Changing a minibinder against a HEAT repeat protein

The starting design is a 63-residue minibinder, two helices joined by a long, acidic loop. Its target is a HEAT repeat domain-containing protein, or possibly one domain of it, from an unclassified Candidatus Micrarchaeota organism.

Target: MKNPEVERVVKRLSALDKAVKSRSLPKVVAFLEPHEHWVVRYTALQELAEPPFNRNAVEHFKAALKDDYQRVRYAAVEALYEYRTAYAFRALDNSANAGDAHTVKAVVRIKEAGLKNWLKKIGVKEGLI

Starting binder: MSRKDAERRYERYRRRLRIFEANGGVSDPGDSDDDDNEFTREEYDFLREAIIERLEELEEELA

Predicted structure:
Amino acid sequence: MKNPEVERVVKRLSALDKAVKSRSLPKVVAFLEPHEHWVVRYTALQELAEPPFNRNAVEHFKAALKDDYQRVRYAAVEALYEYRTAYAFRALDNSANAGDAHTVKAVVRIKEAGLKNWLKKIGVKEGLI
Amino acid sequence: MSRKDAERRYERYRRRLRIFEANGGVSDPGDSDDDDNEFTREEYDFLREAIIERLEELEEELA
């Protein structure tokens, strides 16, 4: 059974795919507008977290930390986490201080789970035995 | 969309679905734990259905 709202969202996801193919950051960012369904905003953040957008999307991830919908805020946390720069970590810490208790726990959990990957992204090599 | 582009989008949605299902959760009211960042059952079902329908559309393009 098809849900009409799901069908509407799927059409927006198809449009998002075209924006991603165009490699236009502004076109993909347009899918973060508050009138878009949370699934569309959530998915757009995942696309912005990938090349070629990711280096230029950090401010959009920061803005999404204040999204009205919790799942979008969580996607923003993951996107900033995947960057693992000092700037992104500061944004995550600020979100934990300003967000609700549930967002705080998600940020802590993600930071703790990803420390080894974070070290790898900043170029720290594992020591030899 | 070219066939190669459709194949790339298909593989991306497929990977996304796999990760989502591996990491998916449903917040249960019977646990006093604070796992509010996990998807509710309704959110999980909605997102999963949307991803699957998009995959089906892409499969038609690749057929």

The binder's first helix presents arginines to the target's Asp17 and Glu47. Its second helix lies against the target's Val6, Val9, Val10 and Val39, while its loop runs past the target's Gln70, Arg71 and Tyr74. All structures and outcomes here are computed, not measured. Each trial is made on the best design so far and compared with it.

1. The binder's Glu49 rests on the target's Val6, and its Ala50 only grazes Val6, Val9, Val10 and Leu13. Suppose we change Glu49 to Asp and Ala50 to Lys: what happens to binding? Result: It would probably weaken, so the starting design stays. No reliable pose emerges. Lysine may fit poorly among those hydrocarbon side chains, but either change could be responsible.

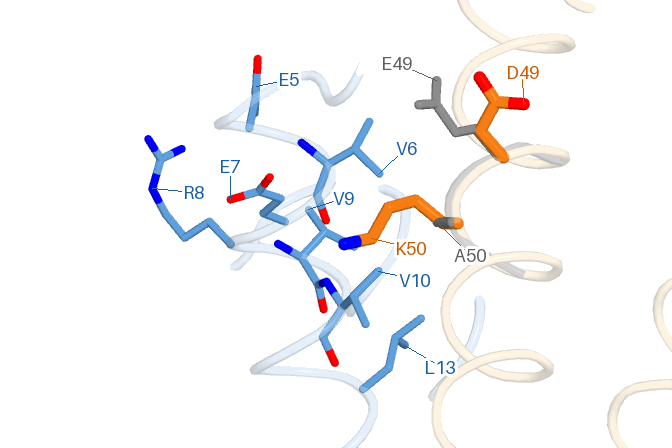
Glu49 to Asp and Ala50 to Lys, laid onto the earlier pose near the target's Val6, Val9, Val10 and Leu13, with old side chains gray, new ones orange and target residues blue. Only one of the repeated predictions is pictured each time, with dashes for its possible hydrogen bonds; a bond that most other predictions lack is treated as absent in the text.

2. The binder's Arg54 touches the target's Ser14 and forms a salt bridge with Asp17. Does Arg54 to Tyr tend to improve binding or spoil it? Result: It is predicted to spoil it badly, and is dropped. The binder's placement becomes uncertain, plausibly because tyrosine has no positive charge to offer Asp17.

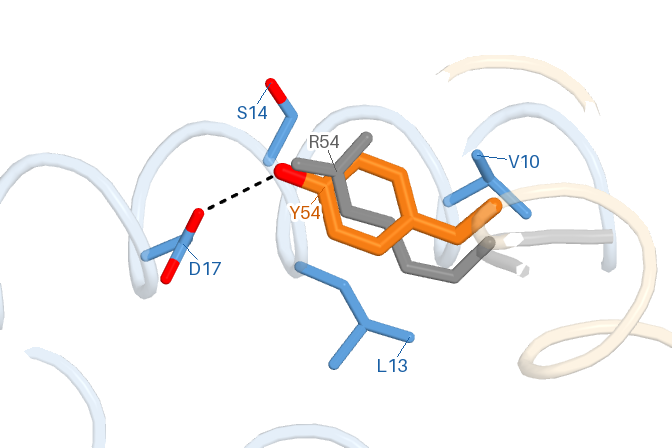
Arg54 to Tyr beside the target's Ser14 and Asp17.

3. The binder's Tyr13 lies against the target's Asp17 and hydrogen-bonds to it, while its Phe39 contacts Trp38, Tyr42 and Arg71. Is Tyr13 to Asp, together with Phe39 to Gln, an upgrade? Result: No, a large predicted downgrade, which we discard. There is no dependable pose to inspect. Repulsion from Asp17 and lost aromatic packing are both reasonable suspects.

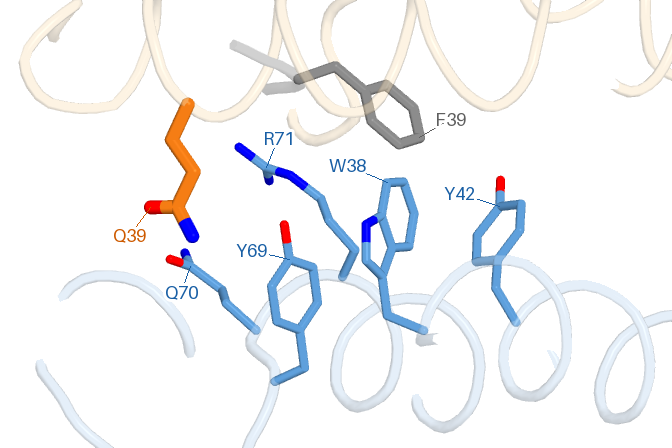
Phe39 to Gln, laid onto the earlier pose near the target's Trp38, Tyr42 and Arg71.

4. The binder's Arg9 forms salt bridges with the target's Asp17 and Glu47. Is binding tighter or looser after Arg9 to Lys? Result: Looser, by prediction, so arginine stays. The complex is no longer modelled with confidence. Lysine keeps the charge, which suggests that spanning two carboxylates takes arginine's longer reach and forked tip.

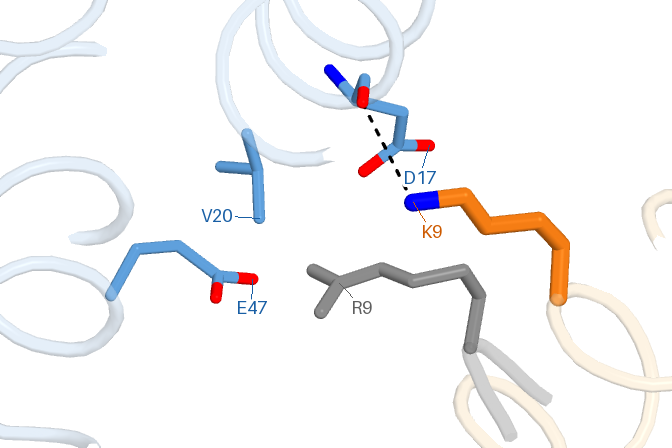
Arg9 to Lys near the target's Asp17 and Glu47.

5. Return to the binder's Arg54, with its contacts to the target's Ser14 and Asp17. Is Arg54 to Asn favourable or unfavourable? Result: Strongly unfavourable in the prediction, with no trustworthy pose, so we set it aside. A small polar residue fares poorly just as a large aromatic one does, pointing to a need for a long, positive side chain.

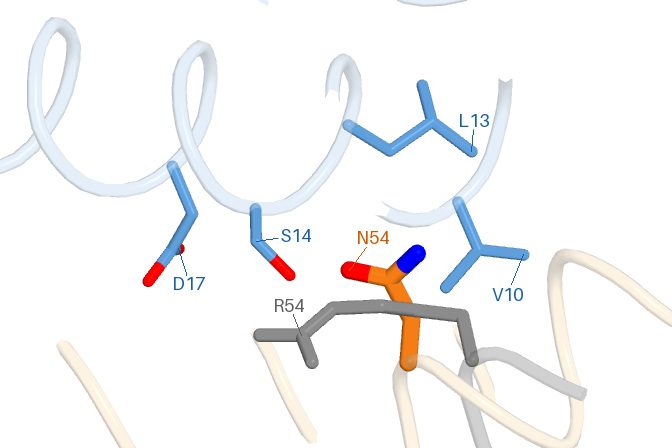
Arg54 to Asn beside the target's Ser14 and Asp17.

6. The binder's Phe46 nestles among the target's Glu5, Val6, Val9, His37 and Val39. Should we worry that Phe46 to Arg might wreck binding? Result: Yes, binding is predicted to worsen greatly, and phenylalanine stays. The variant finds no clear placement. A charged group is probably costly to bury where a flat, nonpolar ring covered valines.

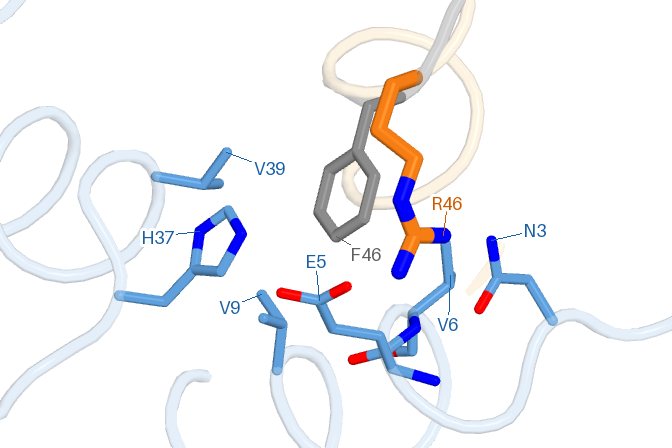
Phe46 to Arg, laid onto the earlier pose among the target's Val6, Val9, His37 and Val39.

7. The binder's Arg16 hydrogen-bonds to the target's Gln46 and pairs with Glu47. What would happen if we changed Arg16 to Asn? Result: Binding would likely weaken sharply, so the change is not kept. The pose is uncertain, but short, neutral asparagine presumably cannot replace the salt bridge.

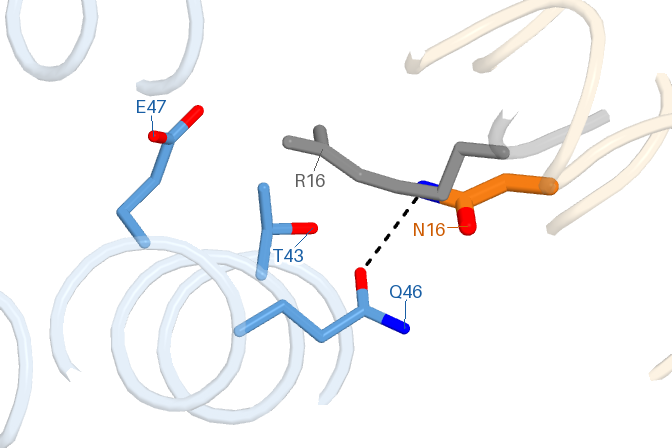
Arg16 to Asn near the target's Gln46 and Glu47.

8. The binder's Glu49 leans on the target's Val6. Does Glu49 to Phe help or harm binding? Result: It is expected to harm it, and the starting design stands. No convincing pose results. A ring beside a valine sounds reasonable, and the known contacts do not explain the loss.

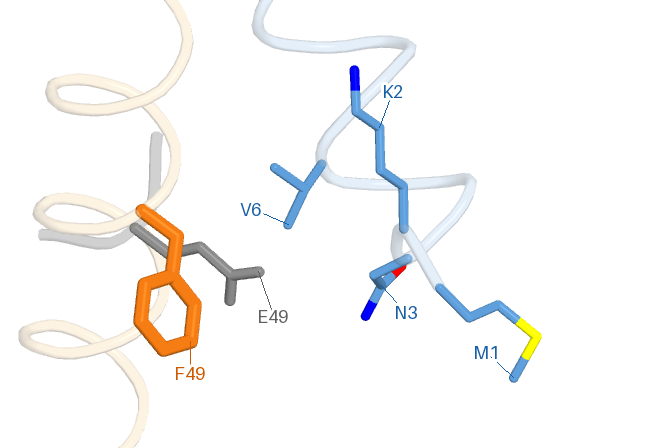
Glu49 to Phe beside the target's Val6.

9. In the binder's loop, Asp36 touches the target's His102 and makes backbone hydrogen bonds to Gln70 and Arg71. Its neighbour Glu38 also bonds to Arg71 through the backbone. Is Asp36 to Pro, with Glu38 to Val, an upgrade? Result: Yes, a predicted upgrade, and both changes carry forward. Pro36 sits against the target's Tyr74 and Arg109, and Val38 keeps the backbone bond. The binder's Asp33 and Asp35 gain backbone bonds to Tyr74 and Arg71 respectively, while its Asn37 leaves Tyr74 and its Phe39 leaves Tyr42. A stiffer, less acidic loop may settle more readily, though neither change can claim the credit alone.

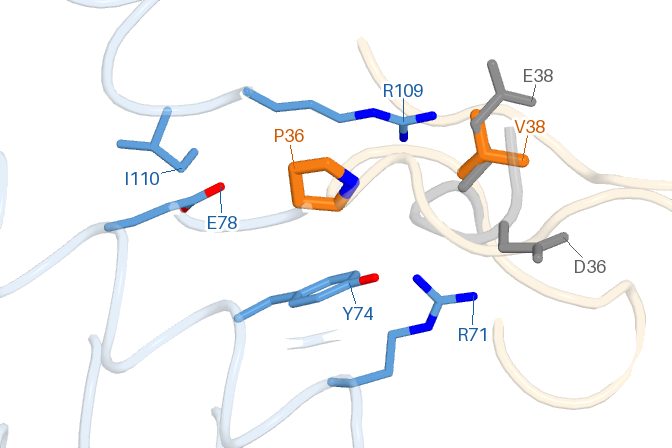
Asp36 to Pro and Glu38 to Val near the target's Arg71, Tyr74 and Arg109, with the old binder laid onto the new pose.

10. The binder's Arg15 now pairs with the target's Glu50, and its Arg16 touches Thr43 and pairs with Glu47. Tighter or looser after Arg15 to Met and Arg16 to Tyr? Result: Much looser, as modelled, so neither is kept. No firm pose remains. Removing two positive charges opposite glutamates is the likely cause, consistent with the earlier loss of Arg16 alone.

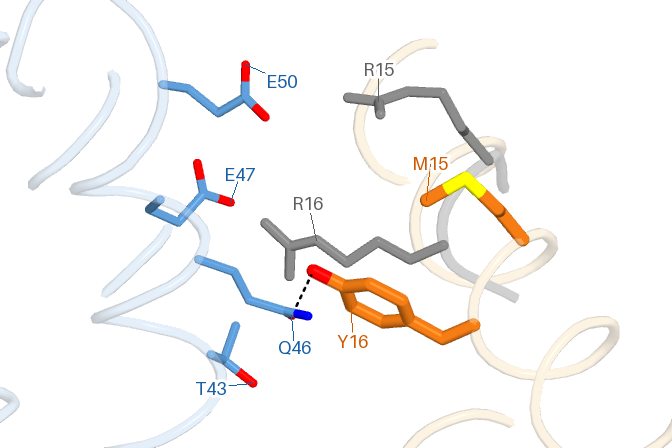
Arg15 to Met and Arg16 to Tyr near the target's Thr43, Glu47 and Glu50.

11. The binder's Ala50 only just reaches the target's Val6, Val9, Val10 and Leu13. Is Ala50 to Val favourable or unfavourable? Result: Very unfavourable by prediction, so alanine stays. Val50 does contact all three valines, but the binder's Tyr13 loses Asp17 and its Leu47 loses Tyr42. Extra bulk may wedge the surfaces apart, which could also apply to the lysine tried here.

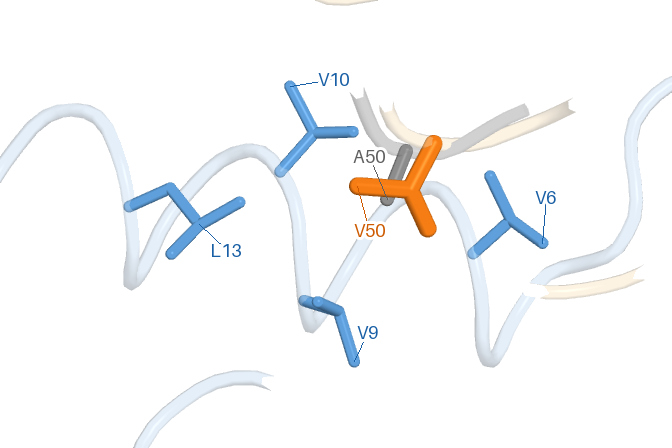
Ala50 to Val facing the target's Val6, Val9, Val10 and Leu13.

12. The binder's Glu53 lies against the target's Lys2 and Val10. Is there reason to fear Glu53 to Arg? Result: No, it is predicted to enhance binding, and it joins the best design so far. Arg53 keeps both contacts and adds a salt bridge with the target's Glu7. The binder's Glu57 comes onto Val10 as its Arg54 leaves it. The new bridge seems to outweigh two like-charge approaches, Arg53 to Lys2 and Glu57 to Glu7.

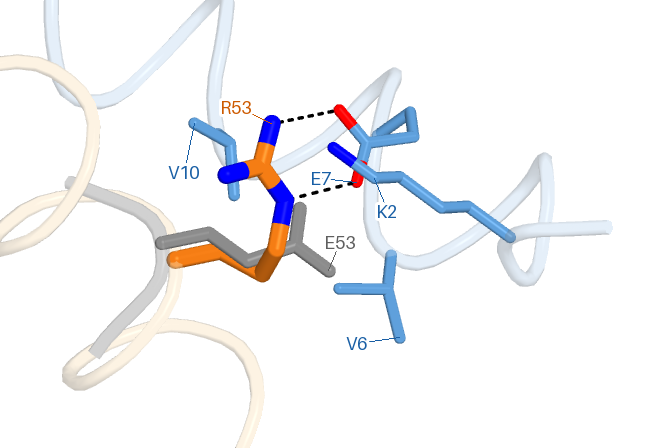
Glu53 to Arg near the target's Lys2, Glu7 and Val10.

13. The binder's Asp34 touches the target's Lys105 and makes a backbone hydrogen bond to Arg109. Suppose we change Asp34 to Pro: what follows? Result: Probably little change in binding, so aspartate stays. Pro34 has no lasting target contact, and the binder's Pro36 loses Ile110. In apparent compensation, the binder's Asp33 pairs with Lys105, its Pro36 backbone bonds to Arg71, and its Asn37 returns to Tyr74.

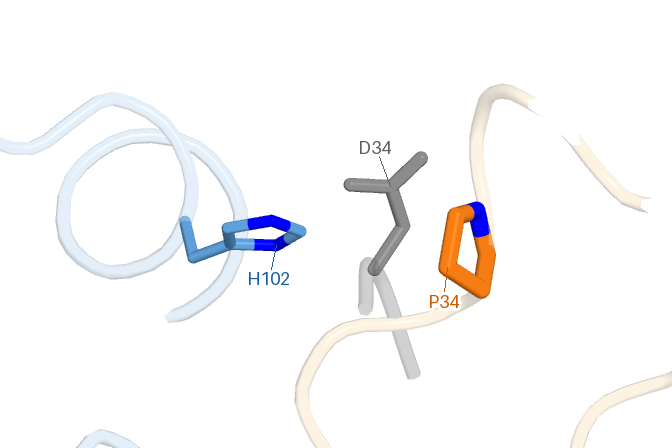
Asp34 to Pro near the target's His102, with the old binder laid onto the new pose.

14. The binder's Asp33 makes a backbone hydrogen bond to the target's Tyr74, while its Asp35 makes one to Arg71 and pairs with Arg109. Do Asp33 to Pro and Asp35 to Ala together improve binding or spoil it? Result: They are predicted to improve it, and both are kept. Pro33 bonds through its backbone to Gln70 and Arg71, and Ala35 retains the Arg71 bond. The bridge to Arg109 goes, as does one between the binder's Arg12 and the target's Glu50. Backbone shape seems to matter more than charge in this loop, though the two changes are not separated.

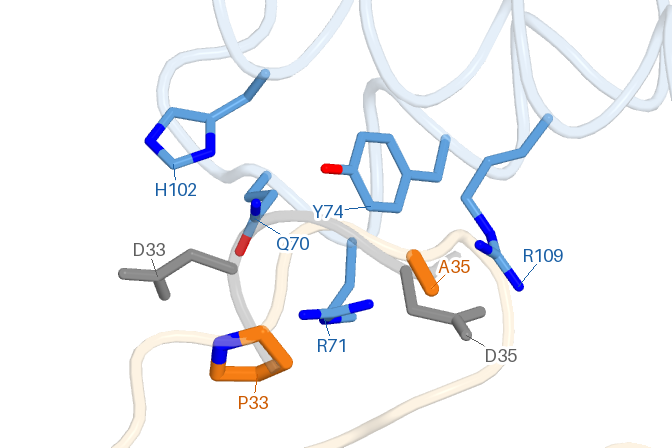
Asp33 to Pro and Asp35 to Ala near the target's Gln70, Arg71, Tyr74 and Arg109.

15. The binder's Tyr13 still rests on the target's Asp17 and hydrogen-bonds to it. Is Tyr13 to Lys an upgrade? Result: No, a steep predicted downgrade, so tyrosine stays. Lys13 pairs with the target's Glu47 instead, as does the binder's Arg54. The binder's Arg12 and Arg16 shift from Glu47 to Glu50, and its Asp5 loses Lys21. Tyrosine probably helps hold the helix in position, which new salt bridges do not make up for.

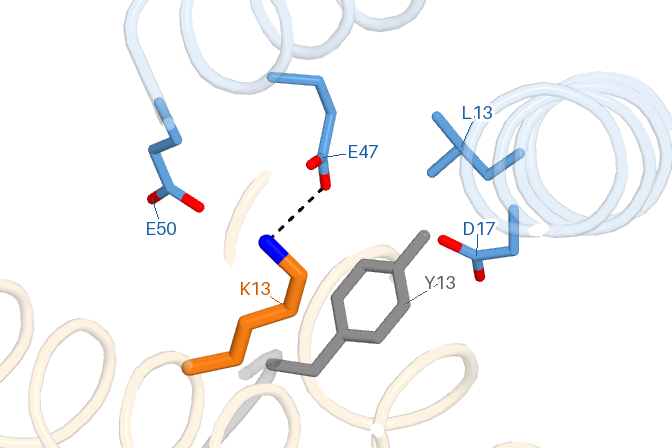
Tyr13 to Lys near the target's Asp17, Glu47 and Glu50.

16. The binder's Arg8 has no persistent contact with the target. Tighter or looser after Arg8 to Asp? Result: Tighter, by prediction, and the change carries forward. Asp8 forms a salt bridge with the target's Lys21. The binder's Arg9 also reaches Lys21, and its Met1 settles on Asp17 and Lys18. Reversing the charge opposite a lysine plausibly draws this end of the helix in.

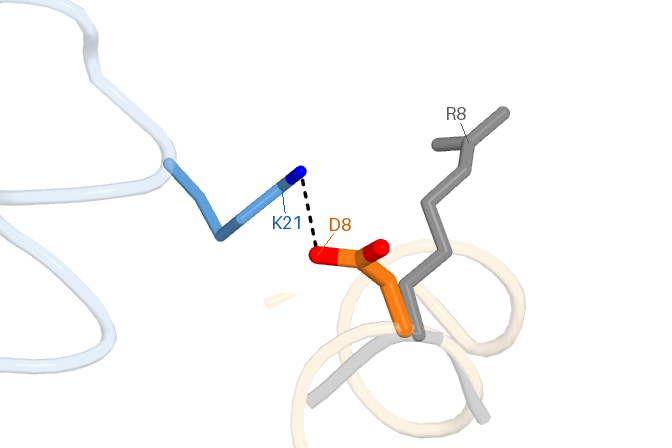
Arg8 to Asp beside the target's Lys21, with the old binder laid onto the new pose.

17. The binder's Asp34 now makes a backbone hydrogen bond to the target's Tyr74. Is Asp34 to Asn favourable or unfavourable? Result: Neither; it looks neutral in the prediction and is not adopted. Asn34 keeps the bond, the binder's Arg15 pairs with the target's Glu50, and its Met1 loses Lys18. As with proline, the side chain here seems to matter little.

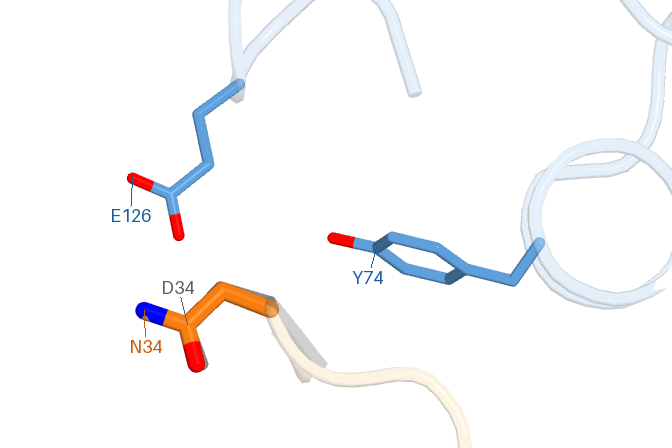
Asp34 to Asn near the target's Tyr74 and Glu126.

The best design overall comes from trial 16 and carries Arg8 to Asp, Asp33 to Pro, Asp35 to Ala, Asp36 to Pro, Glu38 to Val and Glu53 to Arg. Its interface is confidently modelled, and its predicted binding is far better than the starting design's.

Final binder: MSRKDAEDRYERYRRRLRIFEANGGVSDPGDSPDAPNVFTREEYDFLREAIIRRLEELEEELA

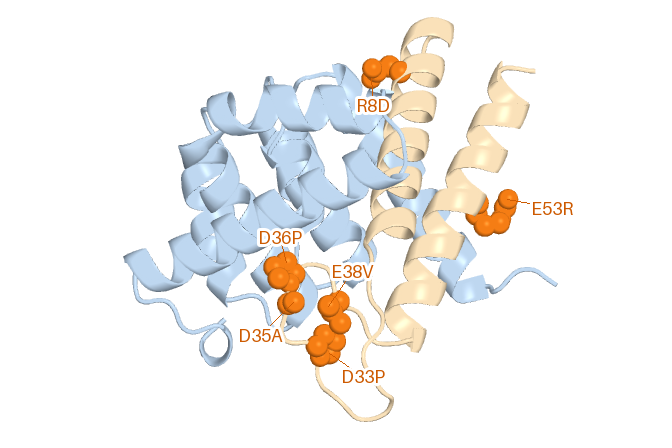
The whole final complex, with the target pale blue, the binder pale orange and side chains that differ from the start as orange spheres.

So what does this target want? Around its Asp17 and Glu47, the predictions favor arginines at binder positions 9 and 54 and tyrosine at 13. They also favor keeping Arg16, although it has no steady contact in the final model. Against the target's valines, they favor an aromatic ring at binder position 46 and a small alanine at 50, with glutamate retained at 49. At the edges, they favor an acid at binder position 8 for the target's Lys21 and arginine at 53 for its Glu7.

Along the target's Gln70, Arg71 and Tyr74, the predictions favor a less acidic, proline-containing loop that hydrogen-bonds through its backbone, with some freedom at binder position 34. The binder's Arg12, Glu43 and Leu47 also sit in the interface but are untested. The changes to avoid, on these predictions, are shortening or neutralizing the arginines facing Asp17 and Glu47, putting a charge at binder position 13 or 46, and adding bulk at 50.